# Substitutions in a minibinder against a phage gp6-like head-tail connector protein

The target was a phage gp6-like head-tail connector protein from Sphingomonadales.

Target sequence: MSVDLALAKQHLRVTHSNEDTIIAAYLAAAKAWVERYTGKGLTDAERVETLPAFPVGDISLAWGPYTADSLTITYLDSDLAEQTFTDFTVLSAFGATRVRADDVWPTAESVTLTYDAGYTSTPADLDAAVLLLTGEYYDNREAGTASSAASMAVESLCHPHRSVRV

Starting binder: HHISFSLDDVLAAVRAAIAVTENPAALDILEDLLESLEQDDDGEDYKPIIRKIIEKYKDSPGFDPSLKSLLEFFINN

Predicted structure:
Amino acid sequence: MSVDLALAKQHLRVTHSNEDTIIAAYLAAAKAWVERYTGKGLTDAERVETLPAFPVGDISLAWGPYTADSLTITYLDSDLAEQTFTDFTVLSAFGATRVRADDVWPTAESVTLTYDAGYTSTPADLDAAVLLLTGEYYDNREAGTASSAASMAVESLCHPHRSVRV
Amino acid sequence: HHISFSLDDVLAAVRAAIAVTENPAALDILEDLLESLEQDDDGEDYKPIIRKIIEKYKDSPGFDPSLKSLLEFFINN
């Protein structure tokens, strides 16, 4: 369960609906920032990534935490025919997920990775980071971005959840 | 050391605003903004895109104070 508009308004002590649009916007921006900073989805959702070709080595997934056995790989071959590639191994360590070909990656014109990733139950400190950041946007909307102290607090709450390598 | 907005943050905010906004004229403006942001090939600076949307719709009945505040928030940060 992630922070919704009602909880954000409660945190801000806003009881009316006159600012729902801007508060919803601040909350969404805060969630996107936390997701980008950590590499973790605040919801468990299907993720789709595209590549112009398979790389020489392992593929790093952009989203975590990865849901086991959820990855499907499709690609367009040199005749632009869609193929499914199944001979891979998923390697998860230190909050990051990589995908390794069991032998070699095929030649491809386009690659699509489809998988499930994100928290089903959001860590409490990530919820706190989202609320703190939303509050900073709300309190500082005329003055600009979040203060240095708030920025450091948000990053500290997020840091334990970051993937070791991007 | 300050948290700043990226294009992804702005996109998330615009999508959330669309979901909550009931005024059809304001929705038209937000949807045009979303489409313009999604077509930004370099993705480095969304502010010129928002400024163009403001100029395009500044006299529209859909450009109410709430929408104006939101777009100015992104430009000023």

All structures and outcomes below were computed, and none was verified by experiment.

## Round 1: I3L

I3, in the binder's N-terminal loop, rested against the target's W33, L133, S151 and V154. I3L versus the starting design: equivalent in predicted binding.

Leucine kept W33, L133 and S151 and exchanged V154 for A146. The two side chains are hydrophobic isomers, which probably let one stand in for the other in this setting. The starting design was retained.

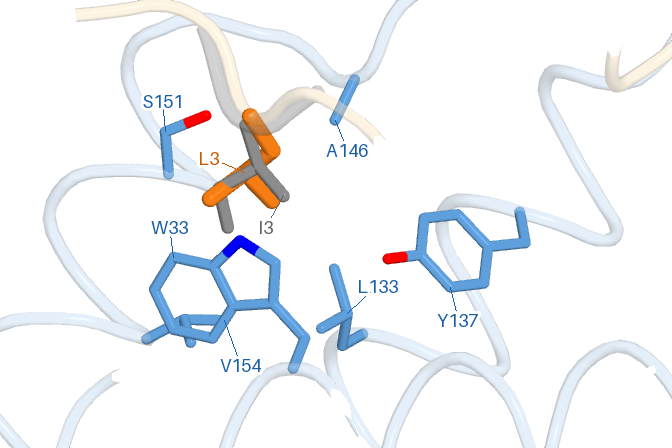
I3L beside target W33, L133, A146, S151 and V154, with the old side chain gray, the new one orange and the target's residues blue. Dashes in these pictures mark polar contacts in a single prediction; the text counts only contacts that most of the models share.

## Round 2: I3V/A12V

This round shortened the binder's I3, in that same hydrophobic patch, and enlarged A12, which lay in helix 1 against target A28. Summary for I3V/A12V: a predicted setback.

V3 held W33 and L133 and reached Y137, but lost S151 and V154, while V12 still met A28. The hydrogen bonds from binder S6 to target R36 and from binder D9 to the target's W33 backbone also disappeared. An underfilled patch or a crowded helix could have been responsible, and neither substitution was kept.

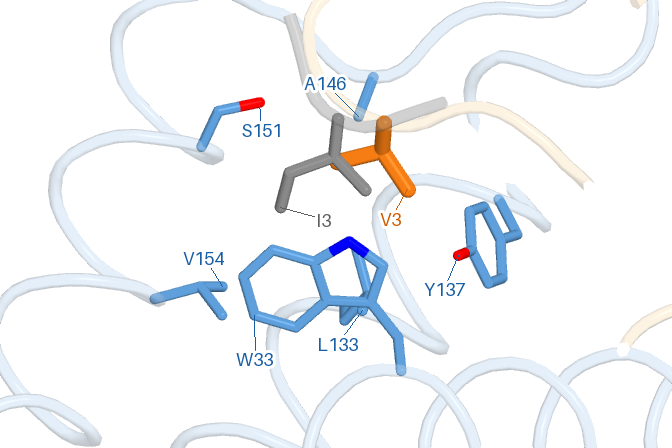
I3V with target W33, L133, Y137, S151 and V154.

## Round 3: D9V

D9, in the binder's helix 1, formed a salt bridge with target R36 and a hydrogen bond to the backbone of target W33. Under D9V, modelled binding to the target was unaffected.

Valine gave up both polar interactions and settled against the target's A29 and A32. Meanwhile, binder D8 took over the salt bridge to R36, and binder S6 leaned against that arginine. This compensation may have offset the loss, but the starting design stayed in place.

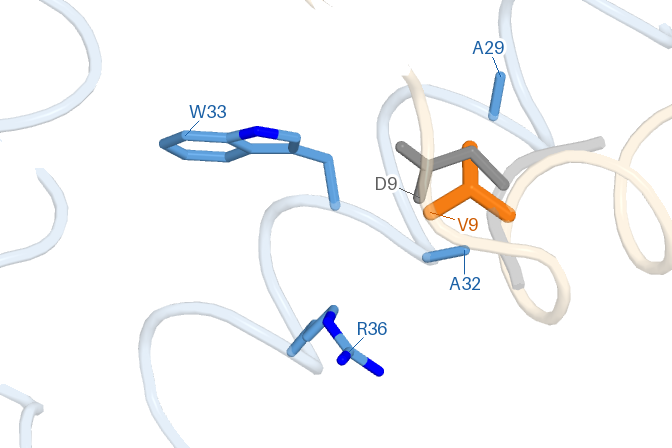
D9V with target A29, A32, W33 and R36.

## Round 4: D8E/N76H

The binder's D8, in helix 1, only grazed target A32 and R36, and its N76, in helix 4, had no lasting contact with the target. The change was D8E/N76H, and the binder's predicted hold on the target became tighter.

E8 kept the negative charge but merely brushed A32, while H76 came lightly against the target's E142, A143 and G144. Such faint contacts did not explain the gain or show which substitution supplied it. Both were carried forward.

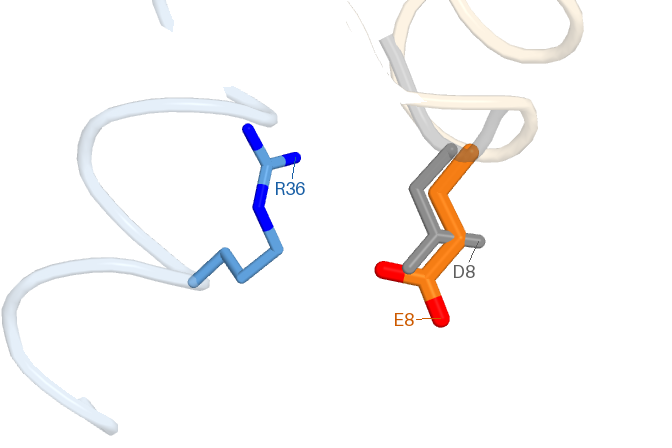
D8E shown with target R36.

## Round 5: A13G/L70M

Binder A13, in helix 1, sat against target A25, and binder L70, in helix 4, covered target I22 and A25. Computed scoring placed A13G/L70M below the best design so far.

M70 kept leucine's partners, but G13 only skimmed the target's A25, A28 and A29, and a hydrogen bond from the binder's I3 backbone to target T145 was lost. Glycine removes a methyl group and tends to destabilize helices, while methionine is more flexible than leucine. Either might have loosened the fit, and the pair was dropped.

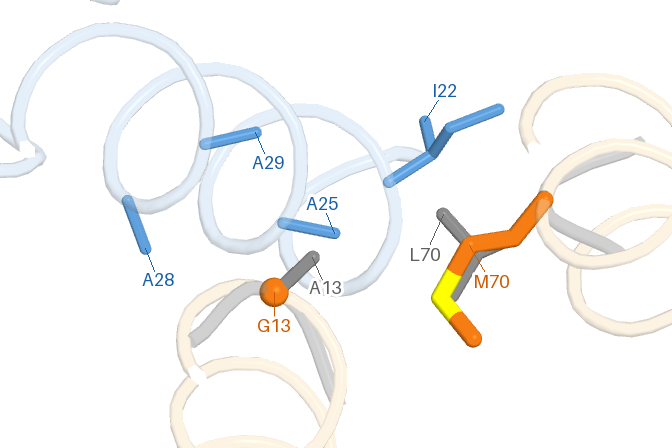
A13G and L70M with target I22, A25, A28 and A29.

## Round 6: A12V/L70N

Valine again replaced the binder's A12, which faced target A28, and asparagine replaced its L70, which faced target I22 and A25. The A12V/L70N pair greatly reduced predicted affinity for the target.

The model could no longer place the binder reliably, so there were no new contacts to read. A polar amide is a poor match for isoleucine and alanine, and β-branched valine may have crowded the helix, though their effects could not be separated. Both were discarded.

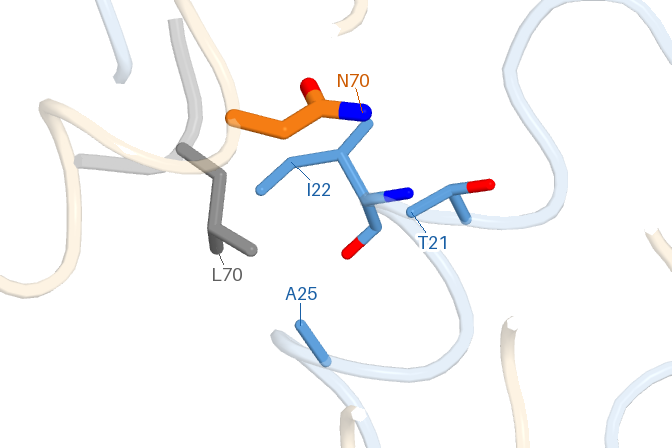
L70N with target T21, I22 and A25.

## Round 7: F5W/L70K

F5, in the binder's N-terminal loop, touched target A29 and Y137, while binder L70 lay over target I22 and A25. F5W/L70K versus the best design so far: far weaker in the prediction.

No trustworthy binding arrangement emerged. Lysine would have brought a charge to a nonpolar surface, and tryptophan may have been too bulky for the space that phenylalanine filled. Neither was adopted.

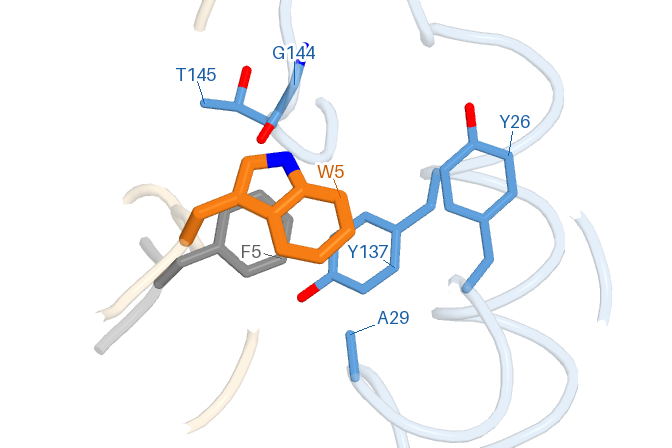
F5W with target Y26, A29, Y137, G144 and T145.

## Round 8: I50V/S69T

The binder's I50, in helix 3, made no consistent contact with the target, and its S69, in helix 4, just reached target I22. Summary for I50V/S69T: a predicted improvement.

V50 remained out of contact, whereas T69 nestled against the target's I22 and R141. Farther away, binder H2 gained contact with target S147 and hydrogen bonds to the backbone of target A146 and S148. Threonine's extra methyl group plausibly improved the packing, although an indirect contribution from V50 could not be excluded. Both joined the design.

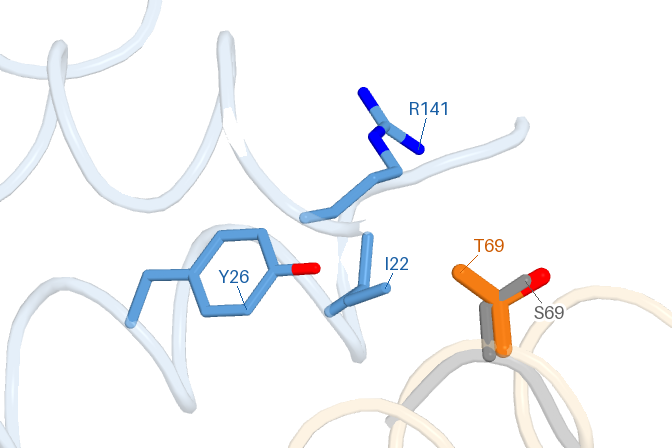
S69T with target I22, Y26 and R141.

## Round 9: T21E

The binder's T21, in the loop after helix 1, lightly touched a target residue that happened to be T21 as well. Under T21E, predicted binding to the target was better.

E21 formed a hydrogen bond with target T21, and binder V20 gained contact with target D20. The longer glutamate probably reached a polar partner that threonine could not engage. The gain came despite the loss of hydrogen bonds from binder H2 and I3 to the backbone of target S148 and A146, respectively. T21E was carried forward.

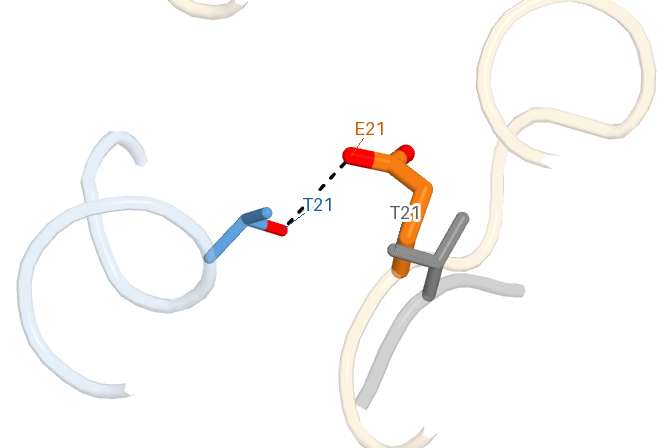
The binder's T21E substitution beside the target's T21.

## Round 10: A13L/V20Y

Along the binder's helix 1, A13 met target A25, and V20 met target D20 and A24. The change was A13L/V20Y, and the modelled hold on the target became far looser.

The position of the binder on the target was now uncertain. Both substitutions added bulk where helix 1 ran close to target alanines, so either could have pushed the surfaces apart. The pair was set aside.

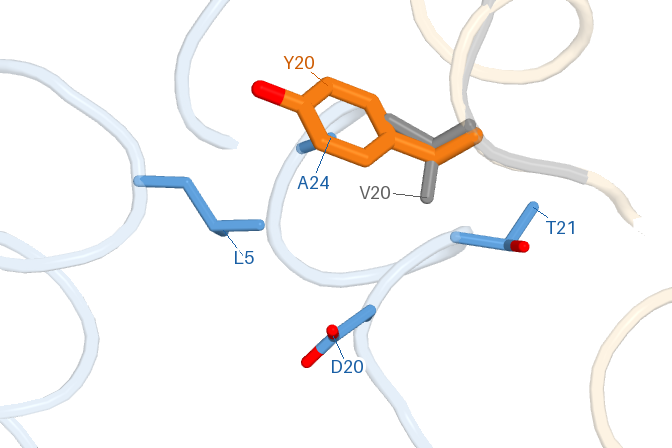
V20Y with target L5, D20, T21 and A24.

## Round 11: I3L

I3L was tried again, now on a binder carrying D8E/T21E/I50V/S69T/N76H. Here I3 contacted target W33, L133, S151 and V154, and its backbone hydrogen-bonded to S151. Computed scoring placed I3L below the best design so far.

Leucine lost V154 and the bond to S151, this time without picking up A146. Binder H1 also lost its backbone hydrogen bond to target S148, although binder N77 gained contact with target G144. A swap that was neutral in round 1 thus carried a cost, perhaps because the loop now sat in a way that depended on isoleucine's shape. I3 stayed.

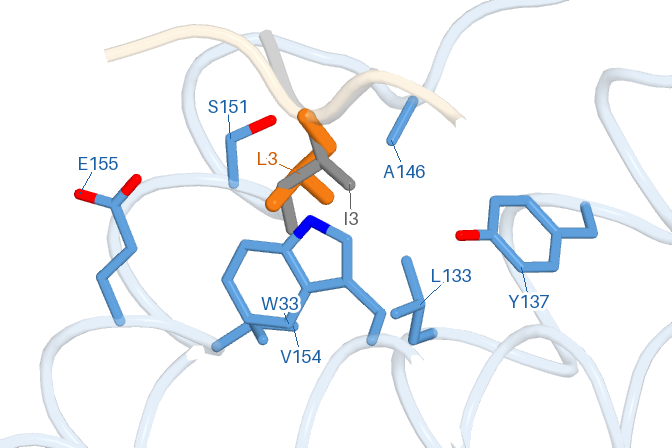
I3L with target W33, L133, S151, V154 and E155.

## Round 12: A13V/E21L

Binder A13 rested on target A25, and binder E21 was hydrogen-bonded to target T21. The A13V/E21L pair sharply reduced predicted affinity for the target.

V13 pressed against the target's A25, A28 and A29, and L21 touched target T21 without being able to hydrogen-bond. In the binder's N-terminal loop, H1 lost its backbone bond to target S148 and its packing against E155, and I3 lost its backbone bond to target S151. Valine may have wedged the helix outward despite touching more residues, but the missing glutamate could also have mattered. Neither substitution was kept.

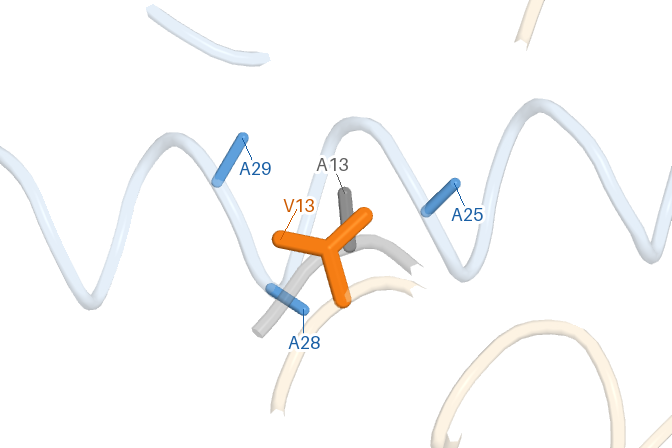
A13V with target A25, A28 and A29.

## Round 13: H1R/F73Y

The binder's H1 lay against target E155 and hydrogen-bonded to it and, through its backbone, to target S148. Binder F73, in helix 4, sat among target Y26, Y137, R141 and G144. H1R/F73Y versus the best design so far: equivalent, as modelled.

R1 only brushed S148 and formed no salt bridge with E155, despite their opposite charges. Y73 kept the ring's partners and added target N140. A loss at one site may have balanced a gain at the other, or both may have mattered little. The design was left unchanged.

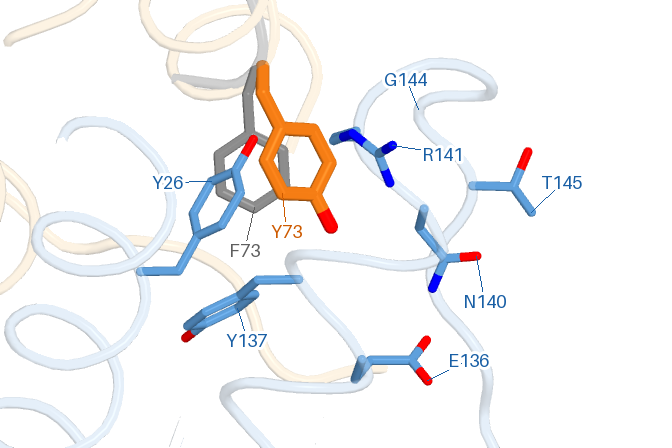
F73Y with target Y26, Y137, N140, R141 and G144.

## Round 14: D9Y/A13Y

Binder D9 lay against target A29, A32 and W33, with a hydrogen bond to the W33 backbone and a salt bridge to R36. A turn farther along the helix, binder A13 faced target A25. Summary for D9Y/A13Y: a large predicted setback.

The model found no dependable placement for this variant. Since D9V had been tolerated, crowding by the large rings seemed a likelier cause than the lost charge alone. Both tyrosines were rejected.

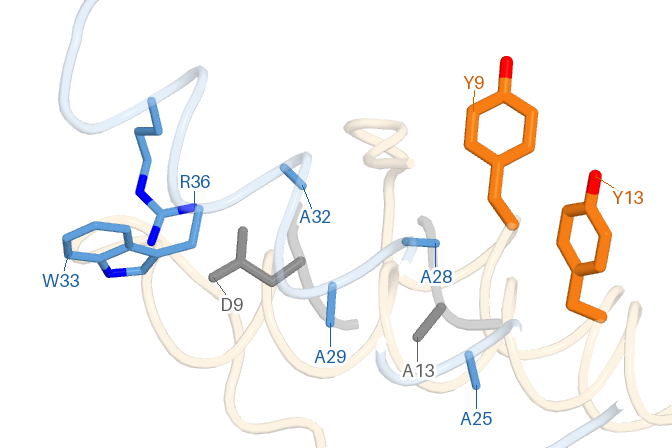
D9Y and A13Y, laid onto the earlier design's pose, with target A25, A28, A29, A32, W33 and R36.

## Round 15: S4T/F5Y

In the binder's N-terminal loop, S4 grazed target W33 and R36, and F5 lay against target A29 and Y137. Under S4T/F5Y, predicted binding to the target was essentially unaffected.

The T4 backbone hydrogen-bonded to W33, and Y5 kept Y137 while trading A29 for target G144. Binder H2 regained its bond to the backbone of target S148. These conservative substitutions apparently rearranged contacts without a net benefit, and they were not carried forward.

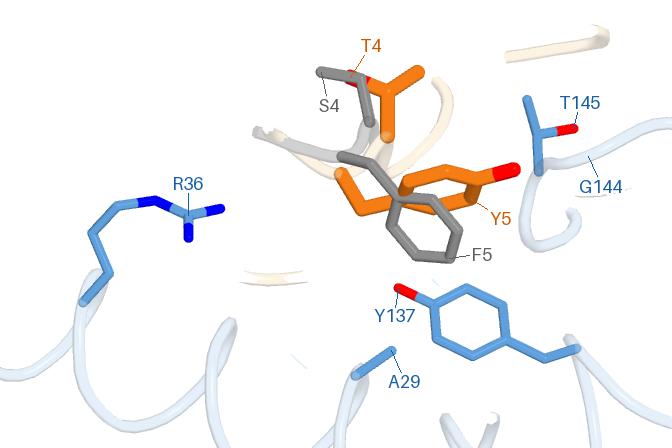
S4T and F5Y with target A29, R36, Y137, G144 and T145.

## The resulting design

The best design overall was the one from round 9, carrying D8E/T21E/I50V/S69T/N76H. Its predicted binding was far better than that of the starting design, and its interface was modelled with confidence.

Final binder: HHISFSLEDVLAAVRAAIAVEENPAALDILEDLLESLEQDDDGEDYKPIVRKIIEKYKDSPGFDPSLKTLLEFFIHN

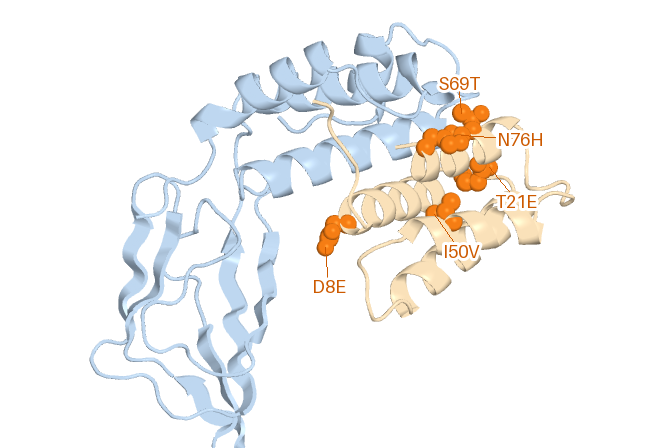
The whole final complex, with the target pale blue, the binder pale orange and the side chains that differ from the start as orange spheres.

## What the target wanted from a binder

The predictions favored hydrophobic side chains of well-matched shape at the main contacts. Isoleucine suited binder position 3, against target W33, L133, S151 and V154, and leucine suited position 70, against target I22 and A25. Phenylalanine served at position 5, by target A29 and Y137, and at position 73, by target Y26, Y137 and R141. Tyrosine appeared tolerable at both.

Binder alanines 12, 13 and 16 matched the target's alanine-rich helix at A28, A25 and A24. Every variant that altered position 12 or 13 fared worse, although each also carried a second substitution.

The predicted gains came around the edges. Glutamate at binder position 21, bonding to target T21, was the only one traced to a single substitution. Threonine at position 69, against target I22 and R141, helped as part of a pair, as did D8E/N76H for unclear reasons. Binder D9 paired with target R36 but could be replaced by valine, with a neighboring acid taking over.

The predictions argued against added bulk on the contact face of helix 1, glycine at position 13, and polar or charged side chains at position 70, with tryptophan at position 5 also suspect. They favored keeping the close nonpolar fit intact and making modest additions at its rim.